# Substitutions in a nanobody against a Beijerinckiaceae single-strand binding protein

The target is single-strand binding protein/primosomal replication protein n from Beijerinckiaceae, possibly one domain of it.

Target sequence: MSAVVLVSGTLFRAPERKTSKAGRSYVSTTLREREGTEARFWQVTAFSDHVIEEFLRLSEGDAIAVQGQFRAELYDSTNGPRISLSVVADHVLVLNQPKKKREPKPPDRKNSQPVRYGDPRPFDDDVSF

Starting nanobody, numbered sequentially along the chain: QVQLAESGGGLVQPGGSLRLSCSASGGLFRNLEFGWYRQAPGKQRELVASIPPLTDDLTNYADSVKGRFTISRDNVEKRVYLEMNNLKPEDTAVYYCNAEFDDVDYWGQGTQVTVSS

Folding the sequences together gives this model.
Amino acid sequence: MSAVVLVSGTLFRAPERKTSKAGRSYVSTTLREREGTEARFWQVTAFSDHVIEEFLRLSEGDAIAVQGQFRAELYDSTNGPRISLSVVADHVLVLNQPKKKREPKPPDRKNSQPVRYGDPRPFDDDVSF
Amino acid sequence: QVQLAESGGGLVQPGGSLRLSCSASGGLFRNLEFGWYRQAPGKQRELVASIPPLTDDLTNYADSVKGRFTISRDNVEKRVYLEMNNLKPEDTAVYYCNAEFDDVDYWGQGTQVTVSS
């Protein structure tokens, strides 16, 4: 049994889908945890399909909490030994996000580019909280 | 930057066992994806076993070795192992340790495994 951690912060980059040597999908991202004047960076990986799908809906800057198995590694850096922090996430929780501003519906023809006839994709206005 | 070195190859009779070891230095060991590949004379190199980053239990194996070979890693000693049991003549090959990070592959020099009566 390994240590379990819950860490909250903001995504330092958009989650990225990766493919293992065996063809397994997983997701990789970096979570910035800020405490006072300091920031710590966590490498976050997820292998279960449900968690992967949750991560792939997120963007840089989104506030989240991740729960999963804690990993740490001591390594030598040019400024002395440092610790790499990682989580293999089993759960992700999206924290309070500002509701995205709704963009005005673009005019179909003013963009110099014909929209696909009969199928403009409107901005979806999901249930906000 | 990542350097890999294999050991543990040798000559063994059919039905025997060997354990290959791969030491890794440089980079962040836990964040590497590891694989064992093998190449027999006149054949293309093939993936034998792999283990994704940060996990110890999402291992994968080629069908030809499933149930006989086990990949594992020791995160403290920064070594990757391939335990090979019930060896067969068709397992004769040079075995290579591979590590991958961010689409860059690193390779060891290989270790010979020969299964012969």

All structures and effects on binding described here are computed predictions, not measurements.

1. Binder L58, in CDR2, rests against target R24 and F47. Is the L58F variant predicted to bind better or worse than the starting design?

Prediction: Far worse. The variant has no reliable placement on the target, so its contacts cannot be read. A rigid phenyl ring may fit poorly where the branched leucine sits, even though both are hydrophobic. The starting design is kept.

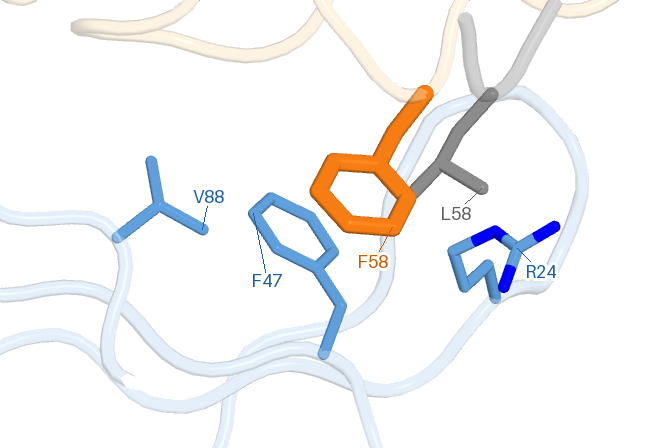
L58F beside target R24, F47 and V88, with the old side chain in gray, the new one in orange and target residues in blue. These views use one predicted model apiece and draw its polar contacts as dashes; the description keeps to bonds found in a majority of the models.

2. Binder N98, in CDR3, forms a hydrogen bond with target K21. Is N98Q harmful or helpful to the modelled complex?

Prediction: Harmful, so N98 stays. Q98 only grazes K21, and the binder shifts. Binder E33 and L47 lose their contacts with K21 and gain others with target S20 and A22, respectively. Glutamine offers the same amide on a longer chain, which suggests that reach matters around this lysine.

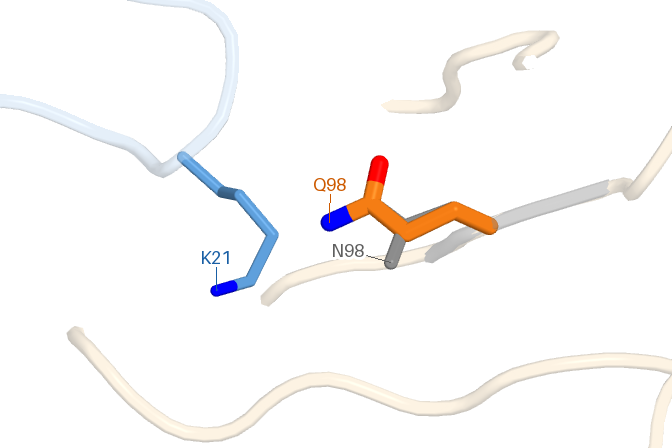
N98Q near target K21, with the old binder overlaid on the new pose.

3. Binder E33 lies against target S20 and K21 and hydrogen-bonds to the K21 backbone. Binder L54 touches target T45, R71 and S86, and its backbone bonds to R71. Do E33I and L54E together give better predicted affinity than the best design so far?

Prediction: No, much poorer affinity, and neither is kept. The binder moves, bringing I33 against target Y26 and F47 and E54 against target V88. Both hydrogen bonds disappear, and binder L47 and S50 leave K21. Removing a polar anchor and putting a charge at a packing position could each be costly, but their effects cannot be separated here.

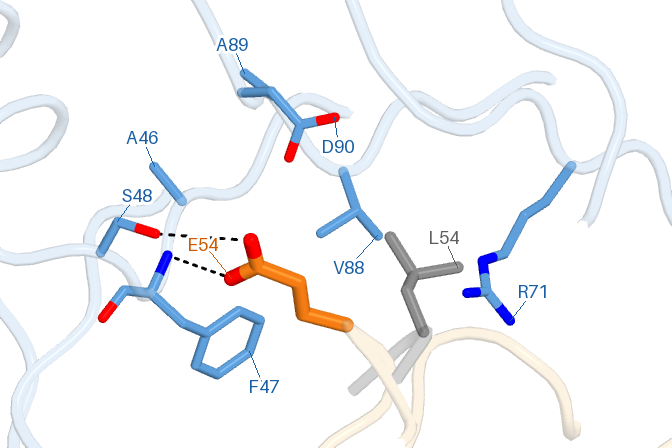
L54E near target F47, R71, V88 and D90, with the old binder overlaid on the new pose.

4. Binder F29 hydrogen-bonds through its backbone to target E73, while binder L54 sits against target T45, R71 and S86. In which direction do F29Y and L54I push predicted binding?

Prediction: Downward, so both are dropped. Y29 preserves the bond to E73. In a shifted pose, I54 touches target S86 and V88 but loses T45 and R71, although binder D56 gains a salt bridge to R71. Isoleucine's branch next to the backbone may be the difficulty, but F29Y could also contribute.

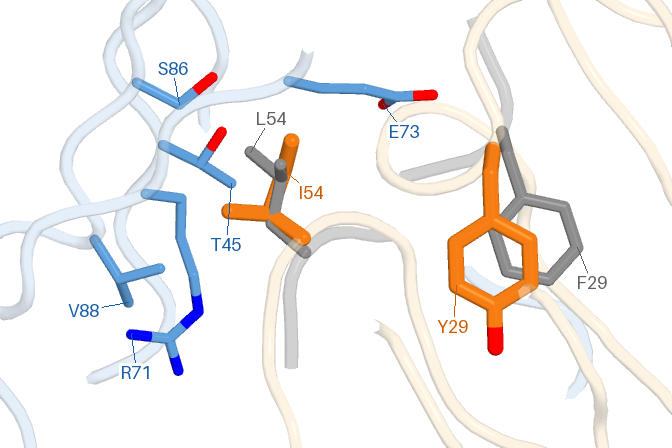
L54I and F29Y with target T45, R71, E73, S86 and V88.

5. Binder L58 contacts target R24 and F47, and binder N98 bonds to target K21. How would you describe the impact of L58M with N98P on computed binding?

Prediction: Strongly negative, most likely, and the pair is discarded. No dependable bound arrangement emerges. Proline removes the amide that holds K21 and may distort the backbone, while methionine changes the shape presented to F47. Either could be responsible.

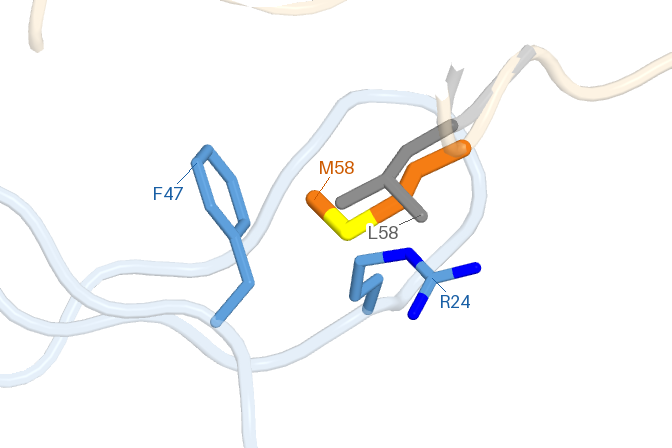
L58M with target R24 and F47, the variant overlaid on the earlier design's pose.

6. Binder L54 lies against target T45, R71 and S86. Is the L54F variant expected to bind less well than the best design so far?

Prediction: Yes, less well, so leucine stays. F54 keeps the backbone bond to R71 and touches target Q43, T45 and S86, but no longer leans on R71. The pose shifts, and binder D102 loses its salt bridge to target K18. The phenyl ring may gain too little to repay these losses.

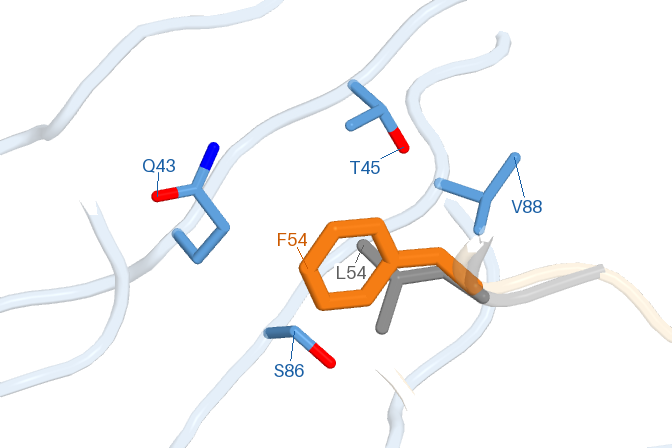
L54F among target Q43, T45, S86 and V88, with the old binder overlaid on the new pose.

7. The backbone of binder F29 bonds to target E73, and binder T55 touches target F47. Does a variant with F29L and T55P bind better or worse in the model?

Prediction: Worse; expected binding drops sharply, and neither substitution is kept. The complex is too uncertain to assign contacts. Proline may bend the CDR2 loop away from F47, or the smaller residue at 29 may support CDR1 less well.

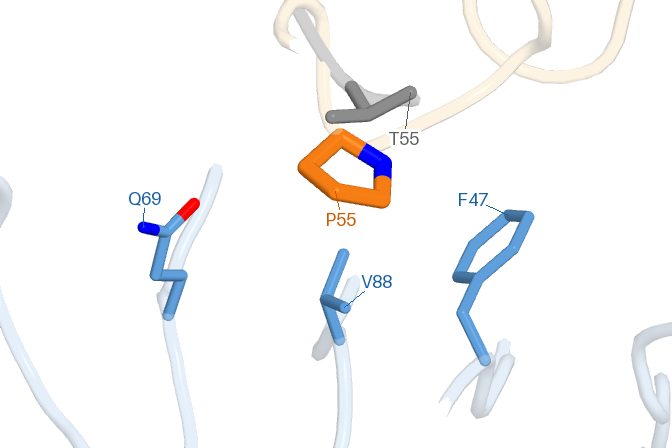
T55P with target F47, Q69 and V88.

8. Binder S50 sits against target K21, and binder D102 forms a salt bridge with target K18. Are S50L and D102S together harmful or helpful to the modelled complex?

Prediction: Very harmful, and both are dropped. The variant finds no convincing position on the target. Leucine could crowd K21, and serine removes the charge that pairs with K18, but the share due to each is unknown.

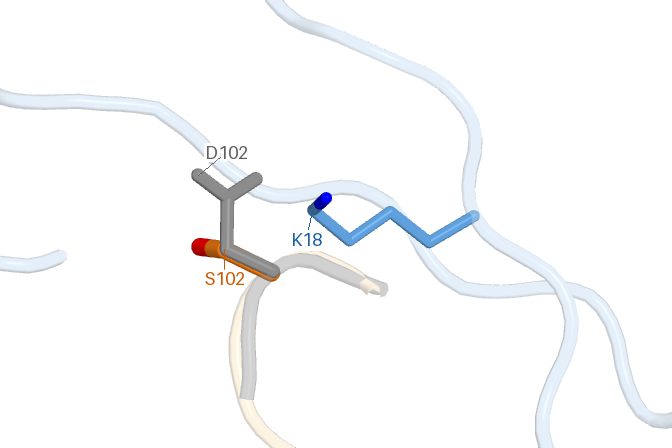
D102S with target K18, the variant overlaid on the earlier design's pose.

9. Binder G35 makes only glancing contact with target K21, while binder L58 rests on target R24 and F47. Do G35R and L58V give better predicted affinity than the best design so far?

Prediction: No, far poorer affinity, so the starting design remains. No trustworthy pose is found. Arginine would bring bulk and positive charge near K21, and valine may be too short to replace leucine. Neither explanation is tested alone.

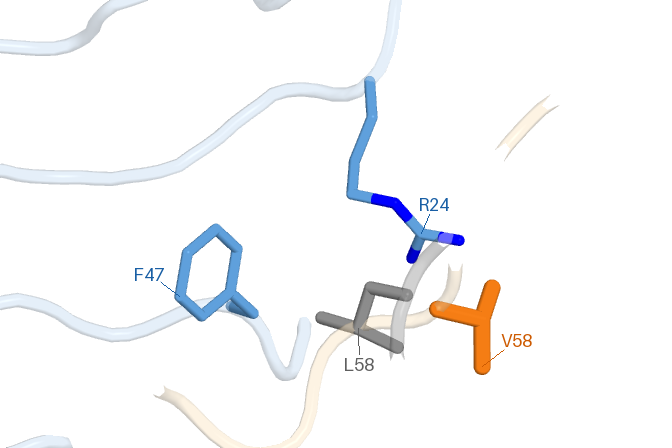
L58V with target R24 and F47, the variant overlaid on the earlier design's pose.

10. L58Q places an amide where the binder's leucine meets target R24 and F47. In which direction does it push predicted binding?

Prediction: Steeply downward, and L58 stays. The binder cannot be placed with confidence. Glutamine is close to leucine in size, but probably lacks both the shape and the nonpolar surface that suit F47 and the hydrocarbon stem of R24.

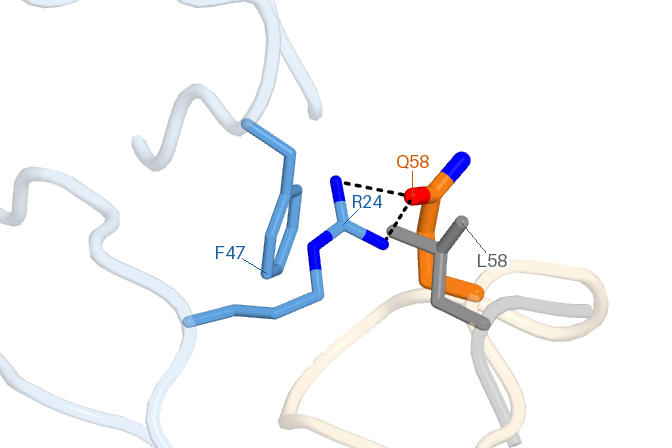
L58Q with target R24 and F47.

11. Binder F34 scarcely reaches target K21, and binder D103 has no consistent target contact. How would you describe the impact of F34Y with D103G on computed binding?

Prediction: Positive, most likely, and both are carried forward in the best design so far. Y34 remains marginal to K21 and G103 makes no lasting contact, but binder Y37 now lies against K21. The substituted residues' own contacts do not explain the gain. One or both may act indirectly by adjusting the binder's loops.

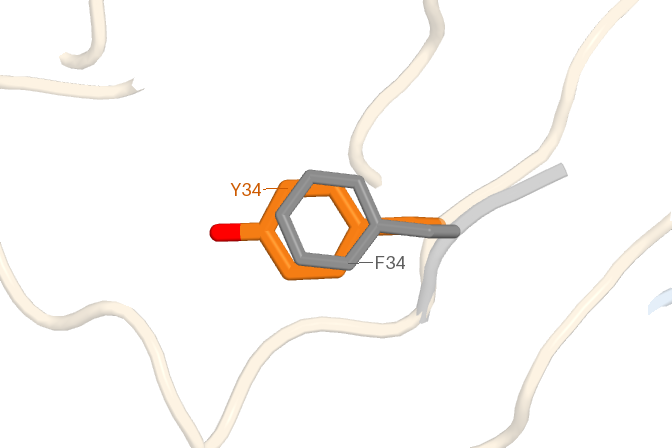
F34Y, with no target residue close enough to be drawn.

12. In this updated design, binder L54 touches target R71, S86 and V88, and its backbone bonds to R71. Is the L54F variant expected to bind less well than the best design so far?

Prediction: Yes, less well, and it is set aside. F54 again contacts target Q43, T45 and S86 and keeps the backbone bond. It gives up packing with R71 and V88, and binder Y37 leaves target K21. A loss in two backgrounds suggests that a plain phenyl ring suits this partly polar patch less well than leucine.

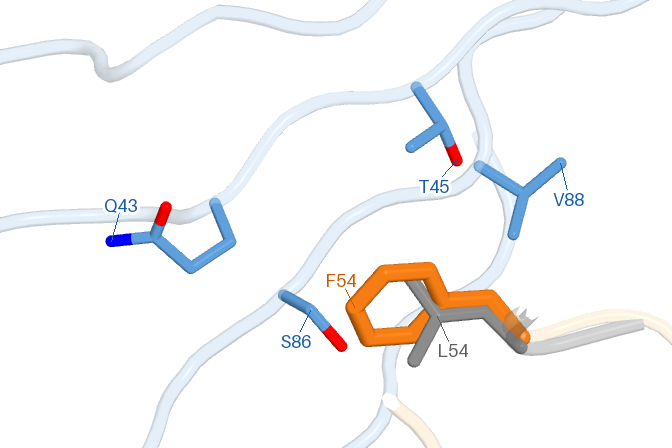
L54F with target Q43, T45, S86 and V88, the old binder overlaid on the new pose.

13. Binder L58 still rests on target R24 and F47. Is the L58Y variant predicted to bind better or worse than the best design so far?

Prediction: Worse, so leucine is retained. Y58 touches the same two residues, but binder Y37 loses target K21 and binder L54 loses target V88. Binder D102 also moves away from the like-charged target E16, apparently without compensating. The larger ring may fit only at the expense of packing elsewhere.

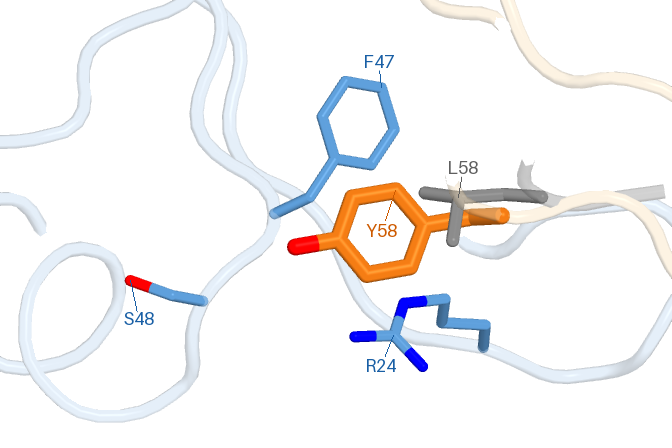
L58Y with target R24, F47 and S48.

14. Binder R30 lies against target E73 and the likewise positive target R71, and its backbone bonds to E73. Binder Y106 has no regular target contact. Are R30L and Y106G together harmful or helpful to the modelled complex?

Prediction: Helpful, and both join the best design so far. L30 keeps the packing and backbone bond with E73 without placing a charge beside R71. G106 just brushes target F129, but the target's C-terminal tail now engages: binder V2 forms a backbone-to-backbone hydrogen bond with target S128, and binder L28 and L32 meet target V127. Binder Y37 loses its packing with target K21. Relief of repulsion, room for the tail, or both could explain the gain.

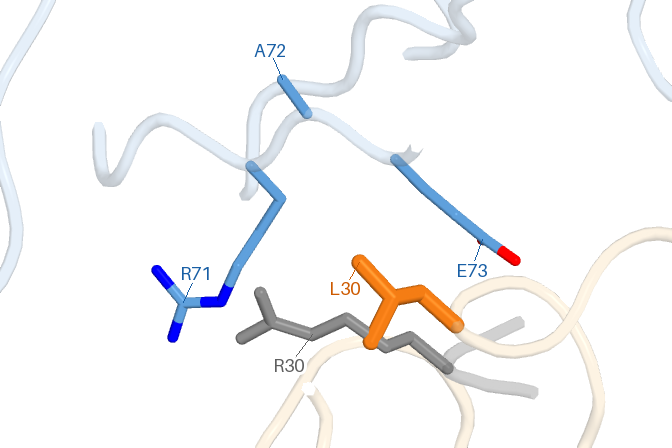
R30L with target R71, A72 and E73.

15. Binder L54 now touches target T45, R71, S86 and V88, with its backbone bonded to R71. Does L54Y give better predicted affinity than the best design so far?

Prediction: Yes, better affinity, and it is kept. Y54 rests on T45 and S86 and preserves the backbone bond. Binder L28 trades target V127 for E73, and binder N31 loses a hydrogen bond to S86. These contacts do not clearly explain the gain. Tyrosine's hydroxyl may suit the polar surroundings better than phenylalanine's bare ring, but no bond from it is seen, and L54F is tested only without R30L and Y106G.

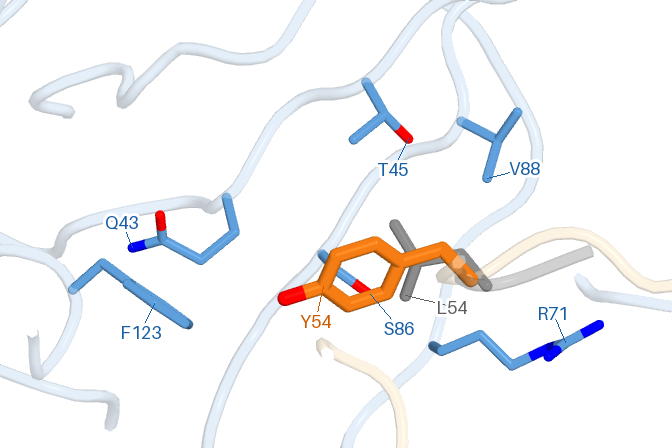
L54Y among target Q43, T45, R71, S86, V88 and F123.

The best design overall carries R30L, F34Y, L54Y, D103G and Y106G. It is predicted to bind far better than the starting design, with a confidently modelled interface.

Final sequence: QVQLAESGGGLVQPGGSLRLSCSASGGLFLNLEYGWYRQAPGKQRELVASIPPYTDDLTNYADSVKGRFTISRDNVEKRVYLEMNNLKPEDTAVYYCNAEFDGVDGWGQGTQVTVSS

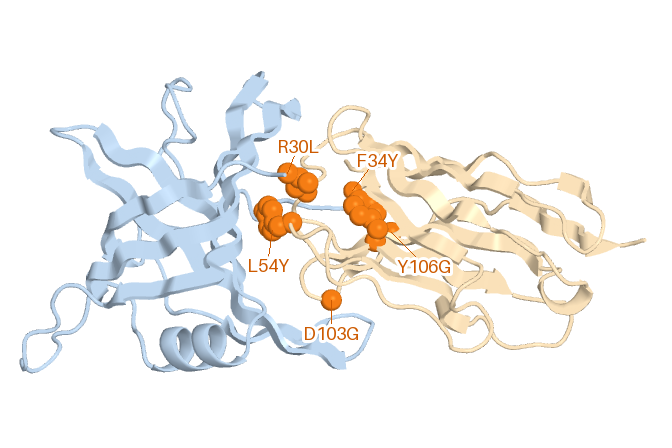
The whole final complex, with the target in pale blue, the binder in pale orange and side chains that differ from the start as orange spheres.

The predictions favor a binder that surrounds target K21 with polar and acidic partners. Binder E33, Y37 and N98 supply hydrogen bonds and D105 a salt bridge, with the small S50 alongside, while binder D102 pairs with target K18. Even lengthening N98 to glutamine is unfavorable. Around target F47, the predictions favor keeping binder P52, T55 and especially L58, where phenylalanine, tyrosine and glutamine each lower predicted binding.

Near target R71 and E73, the favored design keeps backbone hydrogen bonds from binder positions 29, 30 and 54 and salt bridges from binder D56 and K78. It has an uncharged leucine at 30 and tyrosine at 54. Nonpolar binder residues, including V2, L32, F101 and V104, receive the target's tail at V127 and F129. F34Y with D103G, and R30L with Y106G, are supported only as pairs.

The predictions argue against phenylalanine at binder position 54 in the backgrounds tried. More tentatively, since these substitutions come paired with others, they also disfavor glutamate or isoleucine at 54, proline at 55 or 98, added bulk or positive charge beside target K21, and removal of the binder's acids at 33 and 102.